# Designing a minibinder for a PadR family regulator

A tyrosine sits on one of the target's helices, with a proline and a valine close by, basic residues farther along, and a strand alongside. This is the site on a PadR family transcriptional regulator from Gemmatimonadota that a 94-residue minibinder is designed to occupy. All structures and binding effects here come from computation, with no experimental measurement behind them.

Target sequence: MGRREYLGEFEQVVLLALARLRGPAYGAEIHKEILERTGRDVSIPAVYVTLKRMERKGLVASEIADRPAGGHATRNYRILPVGQHALSQSRALLERLWDGLGLEGA

Starting binder: SNMTPKEKIKLIKSFLKKAEKLMKEDDVKGMQDLMKEVVGLLDYADEVDELMLEADKVGKQGDKKASIKAYHKLMKALKKDLKRQLKEAKKAAQ

Predicted starting complex, target first:
Amino acid sequence: MGRREYLGEFEQVVLLALARLRGPAYGAEIHKEILERTGRDVSIPAVYVTLKRMERKGLVASEIADRPAGGHATRNYRILPVGQHALSQSRALLERLWDGLGLEGA
Amino acid sequence: SNMTPKEKIKLIKSFLKKAEKLMKEDDVKGMQDLMKEVVGLLDYADEVDELMLEADKVGKQGDKKASIKAYHKLMKALKKDLKRQLKEAKKAAQ
Repeated sequence: MGRREYLGEFEQVVLLALARLRGPAYGAEIHKEILERTGRDVSIPAVYVTLKRMERKGLVASEIADRPAGGHATRNYRILPVGQHALSQSRALLERLWDGLGLEGA
Repeated sequence: SNMTPKEKIKLIKSFLKKAEKLMKEDDVKGMQDLMKEVVGLLDYADEVDELMLEADKVGKQGDKKASIKAYHKLMKALKKDLKRQLKEAKKAAQ
């Protein structure tokens, strides 16, 4: 019986944005997805720090993209199966807490 | 991606030179851009994370003098970590 790892709110936001991008994505792309979908102009450094910490937990993996001439290389992240499972568990937890409140369909 | 020790040495030396120049010029935007390069290419010490978050917070408050101070502190921590990594990369290249 492994321990359950429930995601913090911002971890959920970042992982969902990453999952929606359907492939390796770097922090600025993830930031843009969050902004476009939710209107939240989150801290770009906070996105990068969160991604780094989630990689240490095995929720995402990263690779460095080729460096273009005169441009910036990027570290691109993808969600891993453990990260997908953690999203599902966090959603299920919230759904159990919402169930029966009478707010559905309001 | 797989970066050779020689490639890593070159990259770290470039970042150290950029950090020194940007601090000298008090170029907050340049220091922000350097951090974007660093996070994309290198692992770095956790202390750098906390200082990066603090510098971003201070920069959004609009106090130019406080922003320069916060980014200098960030760059000093980054330089310390890069010098450590340079030493290790040089050992790996032997």

The binder meets the target through helix 2, helix 3 and the loop between them. Each mutant is made from, and compared with, the baseline: the best design so far. All replacements are in the binder.

## 1. L42F + Y44L

Q: Does L42F + Y44L reduce binding to the target?

A: No, predicted binding holds, and the baseline stays. In the binder's loop, Leu42 only grazes target Arg75, and Phe makes no lasting contact. Leu44 loses the tyrosine's packing on target Lys52 but keeps the backbone hydrogen bond, which needs no particular side chain.

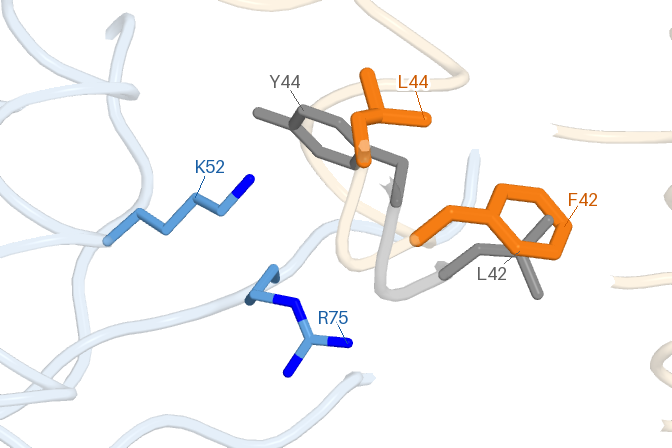
L42F + Y44L near target Lys52 and Arg75, with old side chains gray, new ones orange and target residues blue. Only one of the repeated predictions is pictured each time, with dashes for its possible hydrogen bonds; the text follows the consensus of the predictions, so the two can differ.

## 2. G40D

Q: After G40D, how well does this binder bind?

A: Probably better than before, and G40D enters the baseline. Gly40, in helix 2, offers only a backbone hydrogen bond to target Arg75. Asp hydrogen-bonds to target Tyr48 and the Arg75 backbone, and packs against Tyr48 and Thr74. A short polar side chain seems to fill space that glycine leaves unused.

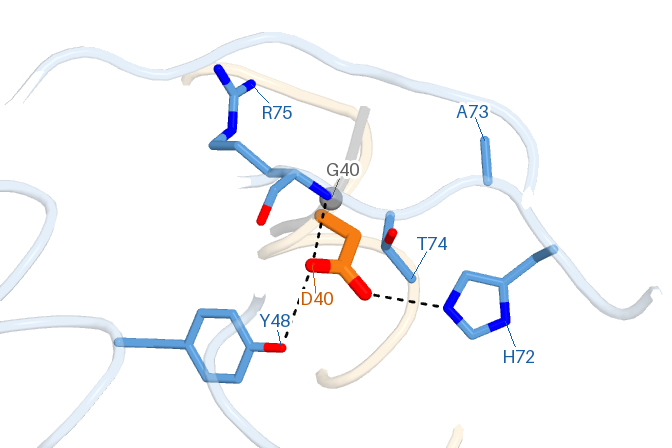
G40D with target Tyr48, Thr74 and Arg75.

## 3. K60E

Q: Does K60E help or hurt?

A: It is predicted to hurt and is dropped. Lys60, in helix 3, brushes target Val42 and Ser43, while Glu holds no contact. So small a loss explains little; the new negative charge may be unwelcome here.

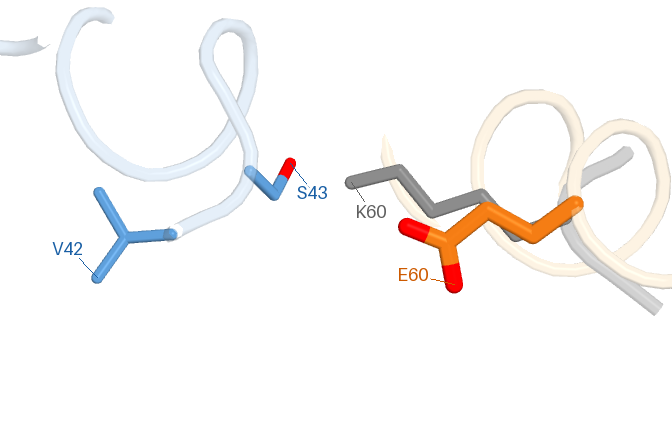
K60E beside target Val42 and Ser43.

## 4. L53R

Q: Does L53R reduce binding to the target?

A: Yes, predicted binding falls sharply, so Leu stays. From helix 3, Leu53 rests on target Pro45, Ala46 and Val49. With Arg, the complex cannot be modelled reliably. This nonpolar patch probably offers nothing to offset burying a charge.

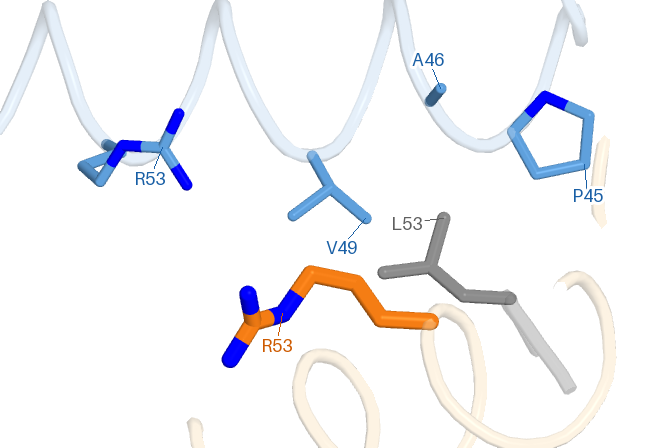
L53R with target Pro45, Ala46, Val49 and Arg53.

## 5. L42A + D43E

Q: After L42A + D43E, how well does this binder bind?

A: Probably about as well as before; neither is kept. Ala42 skims target Arg75 as Leu does, and Glu43 loses the aspartate's salt bridge to it. New contacts, from binder Asp40 to target Arg75 and binder Leu41 to target Ile64, may compensate.

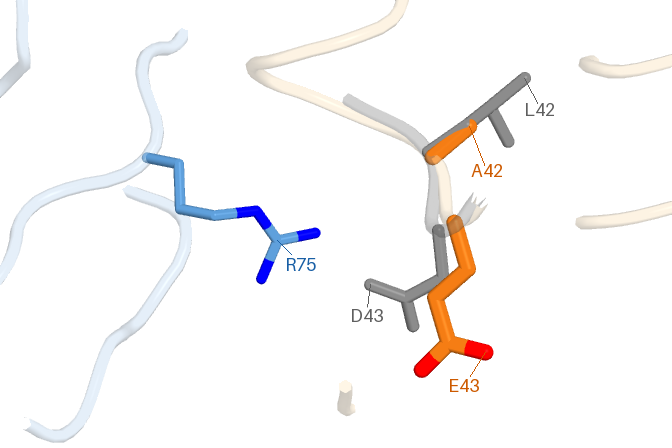
L42A + D43E beside target Arg75.

## 6. L41F + K60E

Q: Does L41F + K60E help or hurt?

A: It hurts badly in the prediction, leaving no trustworthy pose, and is dropped. Leu41, in helix 2, packs against target Ala73, where a rigid ring may not fit. K60E is unfavorable alone, however, so Phe cannot take all the blame.

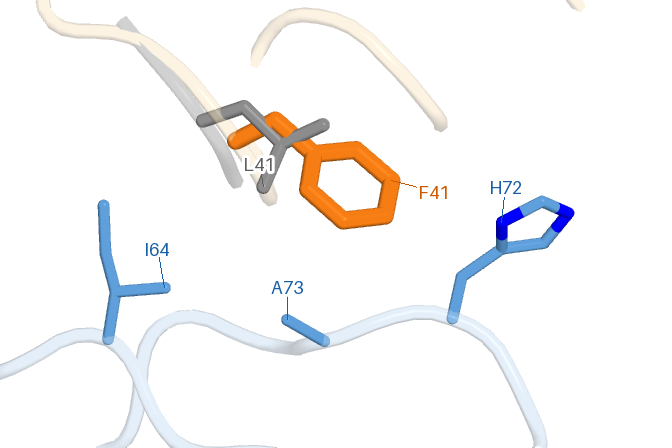
L41F with target Ile64, His72 and Ala73.

## 7. D46W

Q: Does D46W reduce binding to the target?

A: Yes, the computed loss is large, and Asp stays. Asp46, in helix 3, forms salt bridges with target Lys52 and Arg56. Trp finds no stable partner, and the binder shifts position. A bulky neutral ring appears a poor match for these positive charges.

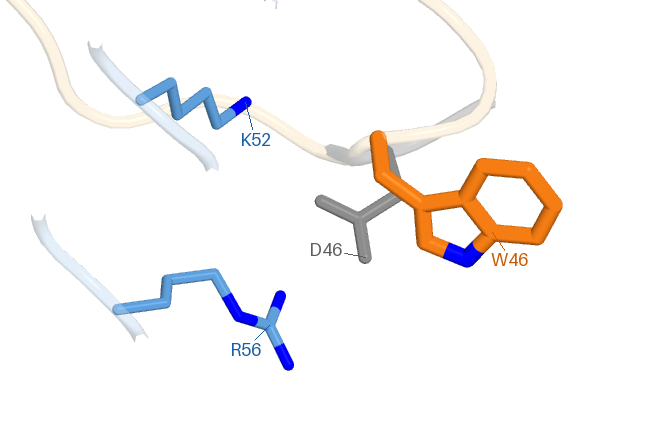
D46W facing target Lys52 and Arg56.

## 8. M52W

Q: After M52W, how well does this binder bind?

A: Probably better than before, so M52W joins G40D in the baseline. Met52, in helix 3, packs on target Pro45, whereas Trp covers both Pro45 and Tyr48. Binder Lys36 also reaches target Ile44. The broader packing seems to outweigh two lost links: binder Asp40's hydrogen bond to target Tyr48 and binder Asp46's salt bridge to target Lys52.

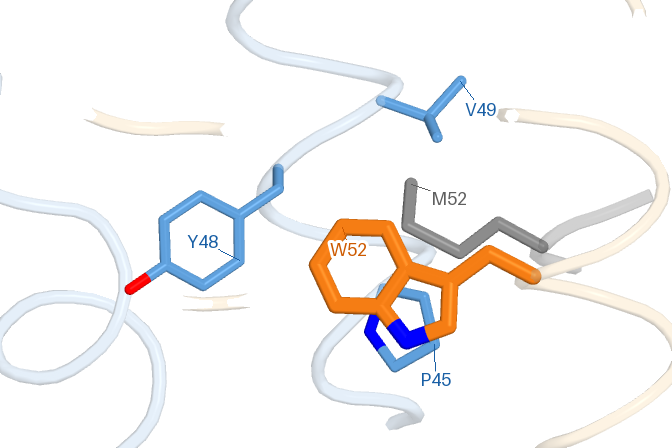
M52W with target Pro45, Tyr48 and Val49.

## 9. D40N

Q: Does D40N help or hurt?

A: Neither, by prediction, and Asp stays. Asn loses the hydrogen bond that Asp now makes to target His72, along with some contact with target Arg75. It still packs on Thr74 and bonds to the Arg75 backbone, suggesting that the charge is dispensable.

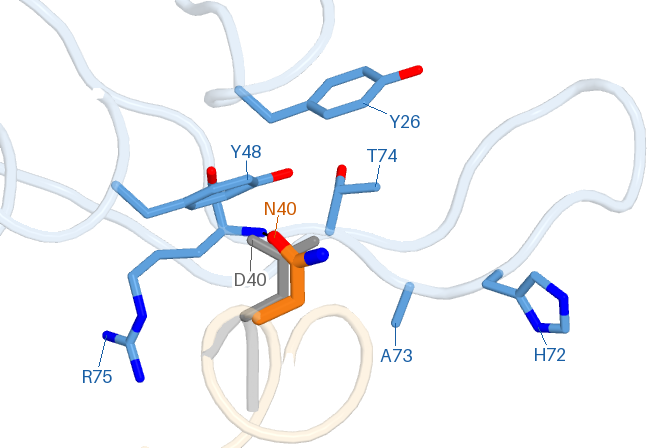
D40N among target Tyr48, His72, Thr74 and Arg75.

## 10. D43N

Q: Does D43N reduce binding to the target?

A: No, modelled binding holds, and the baseline is unchanged. Here the loop's Asp43 only grazes target Arg75, as does Asn, so removing the charge breaks no salt bridge.

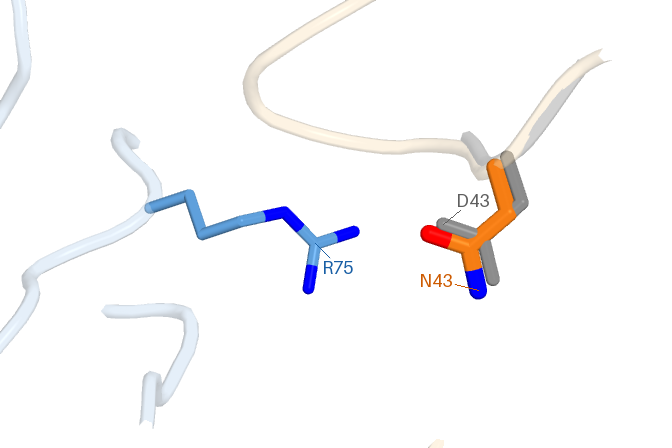
D43N next to target Arg75.

## 11. K60I

Q: After K60I, how well does this binder bind?

A: Probably about as well as before, and Lys stays. Ile gives up faint contacts with target Asp41, Val42 and Ser43. Since lysine seems expendable, the K60E penalty may come from placing an acid near target Asp41.

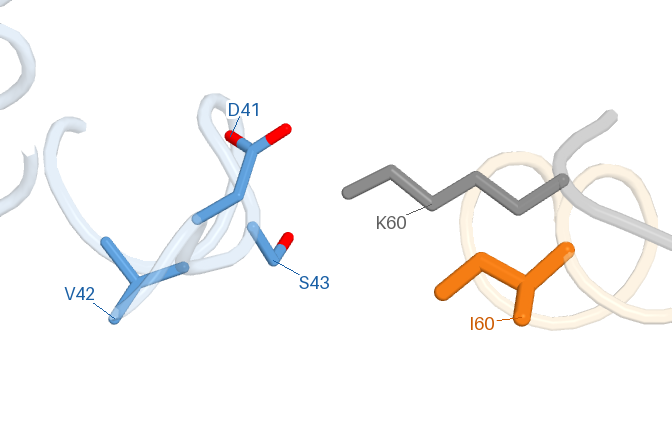
K60I near target Asp41, Val42 and Ser43.

## 12. D40W

Q: Does D40W help or hurt?

A: It is predicted to hurt greatly and is discarded. Trp still packs on target Thr74 and Arg75, but loses the side-chain hydrogen bonds to His72 and the Arg75 backbone. Binder Lys36 and Glu37 also lose their packing. The ring is probably too large for this polar spot.

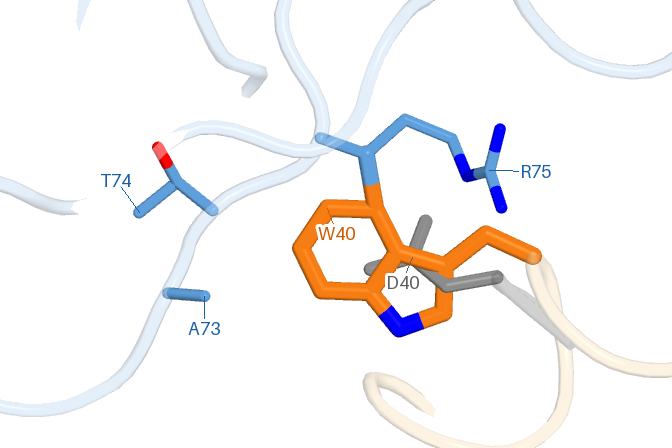
D40W with target Ala73, Thr74 and Arg75, the old binder laid onto the new pose.

## 13. W52F

Q: Does W52F reduce binding to the target?

A: Yes, predicted binding drops steeply, so Trp stays. Phe keeps no hold on target Pro45 or Tyr48, and contacts along binder helix 2 rearrange. Aromatic character alone seems insufficient: the smaller ring may lack both tryptophan's reach and methionine's flexibility.

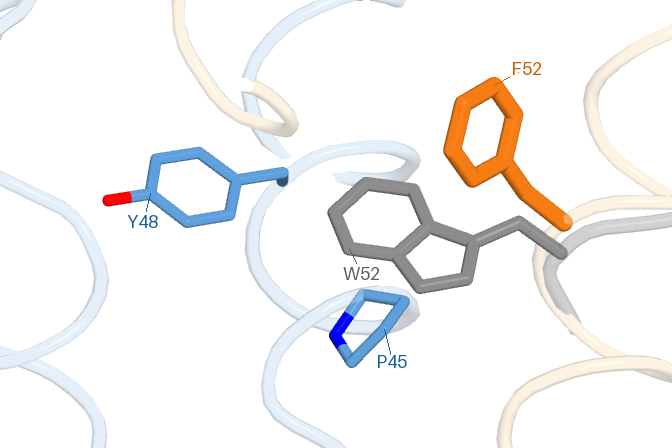
W52F with target Pro45 and Tyr48.

## 14. L53A

Q: After L53A, how well does this binder bind?

A: Probably less well than before, and Leu stays. Ala leaves target Ala46 and Val49 and scarcely reaches Pro45. Binder Asp46 also loses its salt bridge to target Arg56. A methyl group is nonpolar but apparently too small to cover the patch.

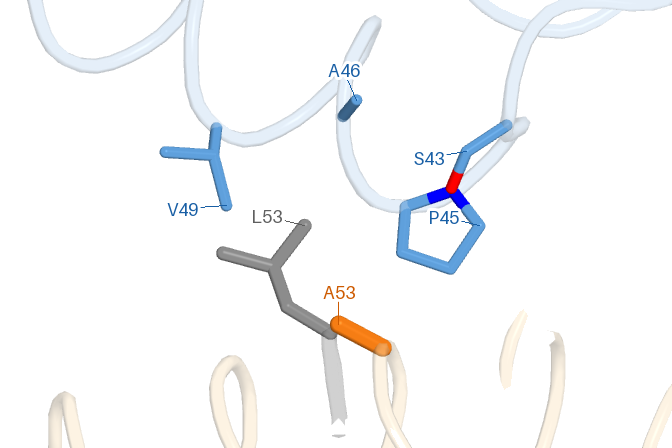
L53A with target Pro45, Ala46 and Val49.

## 15. E50K + L53N

Q: Does E50K + L53N help or hurt?

A: It hurts severely in the model; neither is kept. In helix 3, Lys50 loses the glutamate's salt bridge to target Arg53, and Asn53 trades leucine's packing for a hydrogen bond to target Ser43. Both changes plausibly cost something, but their shares cannot be separated.

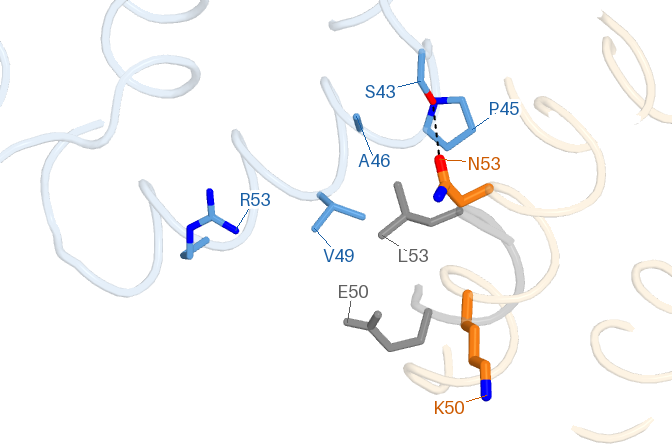
E50K + L53N with target Ser43, Pro45, Val49 and Arg53.

## 16. E37F

Q: Does E37F reduce binding to the target?

A: No, binding is expected to hold, and Glu stays. Both side chains pack from helix 2 against target His72, while contacts elsewhere are both gained and lost. This spot seems to accept quite different chemistry.

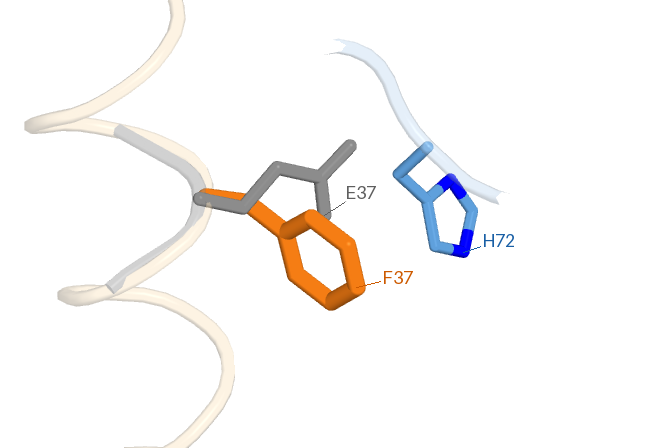
E37F against target His72.

## 17. D40N + L41I

Q: After D40N + L41I, how well does this binder bind?

A: Probably better than before, and both join Trp52 in the baseline. Asn40 keeps the packing on target Thr74 and Arg75 and the bond to the Arg75 backbone. Ile41 keeps target Ala73 but leaves Ile64. New hydrogen bonds link binder Glu37 to target His72 and the binder's Leu42 backbone to target Arg75. D40N alone is neutral, so Ile41 or the pairing may seat helix 2 better; L41I is untested alone.

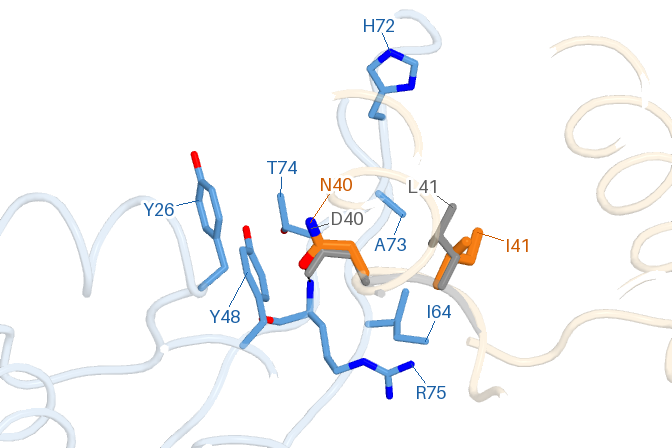
D40N + L41I with target Ile64, His72, Ala73, Thr74 and Arg75.

## 18. N40Q + Y44K

Q: Does N40Q + Y44K help or hurt?

A: It is predicted to hurt and is set aside. The longer Gln40 adds a hydrogen bond to target Tyr48, but binder Lys36, Val39 and Ile41 each lose a contact. Lys44 loses the backbone bond to target Lys52, perhaps through charge repulsion. Either replacement could be responsible.

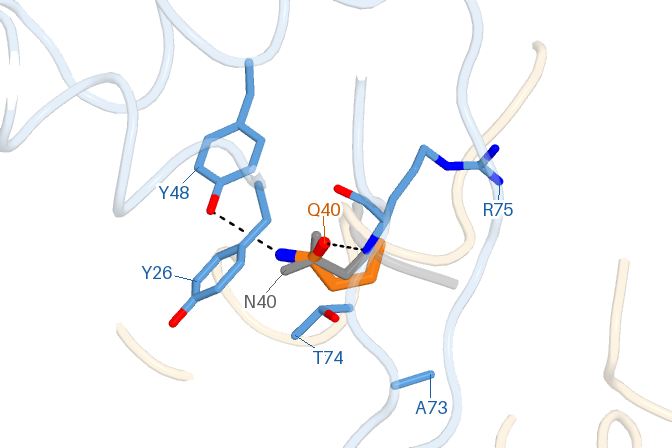
N40Q with target Tyr48, Ala73, Thr74 and Arg75.

## 19. D43N

Q: Does D43N reduce binding in this baseline?

A: No, computed binding holds, and Asp stays. This time Asp43 does form a salt bridge with target Arg75, and Asn makes a hydrogen bond instead. A neutral polar partner appears to suffice.

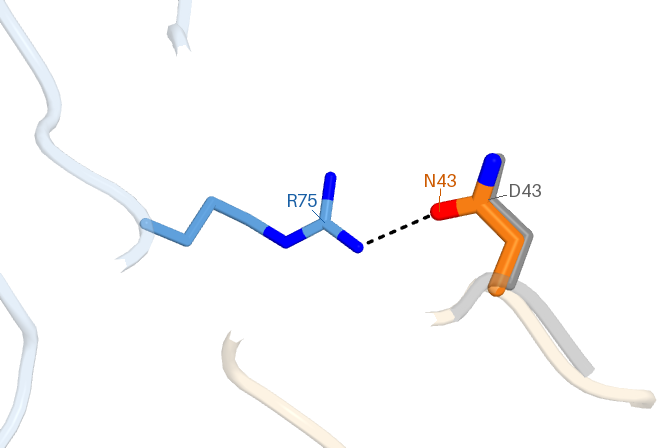
D43N beside target Arg75.

## The resulting design

The best design is mutant 17, which differs from the start by G40N + L41I + M52W. It is predicted to bind far better than the starting binder, and its interface is modelled with confidence.

Final binder: SNMTPKEKIKLIKSFLKKAEKLMKEDDVKGMQDLMKEVVNILDYADEVDELWLEADKVGKQGDKKASIKAYHKLMKALKKDLKRQLKEAKKAAQ

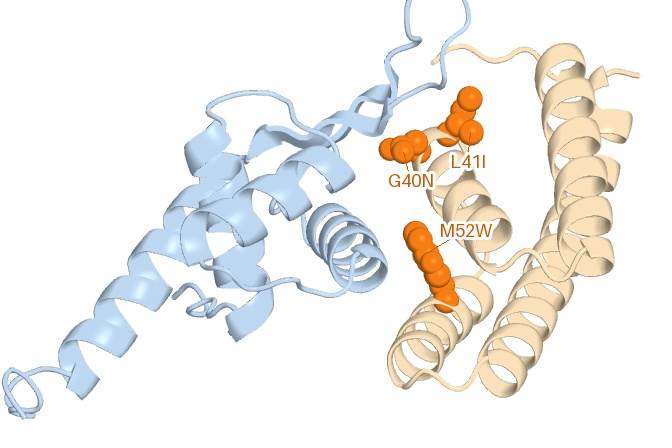
The final complex, with the target pale blue, the binder pale orange and side chains that differ from the start as orange spheres.

## What this target wants

The predictions favor a nonpolar center on binder helix 3: Trp52 across target Pro45 and Tyr48, and Leu53 on target Pro45, Ala46 and Val49. They disfavor Phe at binder position 52, and Ala or Arg at 53.

Beside that center, the favored designs retain acids facing the target's basic residues. Binder Asp46 pairs with target Arg56, binder Asp49 with target Lys52, and binder Glu50 with target Arg53. Of these, only Asp46 is replaced on its own, with a large predicted loss for Trp.

Against the target's strand, the predictions favor a short polar Asn or Asp at binder position 40, able to hydrogen-bond to the backbone of target Arg75. The best combination is Asn40 with Ile41, which packs on target Ala73. Trp at 40 is best avoided, and Phe at 41 is suspect.

Binder positions 37, 42 and 43 appear tolerant. Position 44 accepts Leu, though Lys is doubtful, and position 60 accepts Lys or Ile but is predicted to do worse with Glu.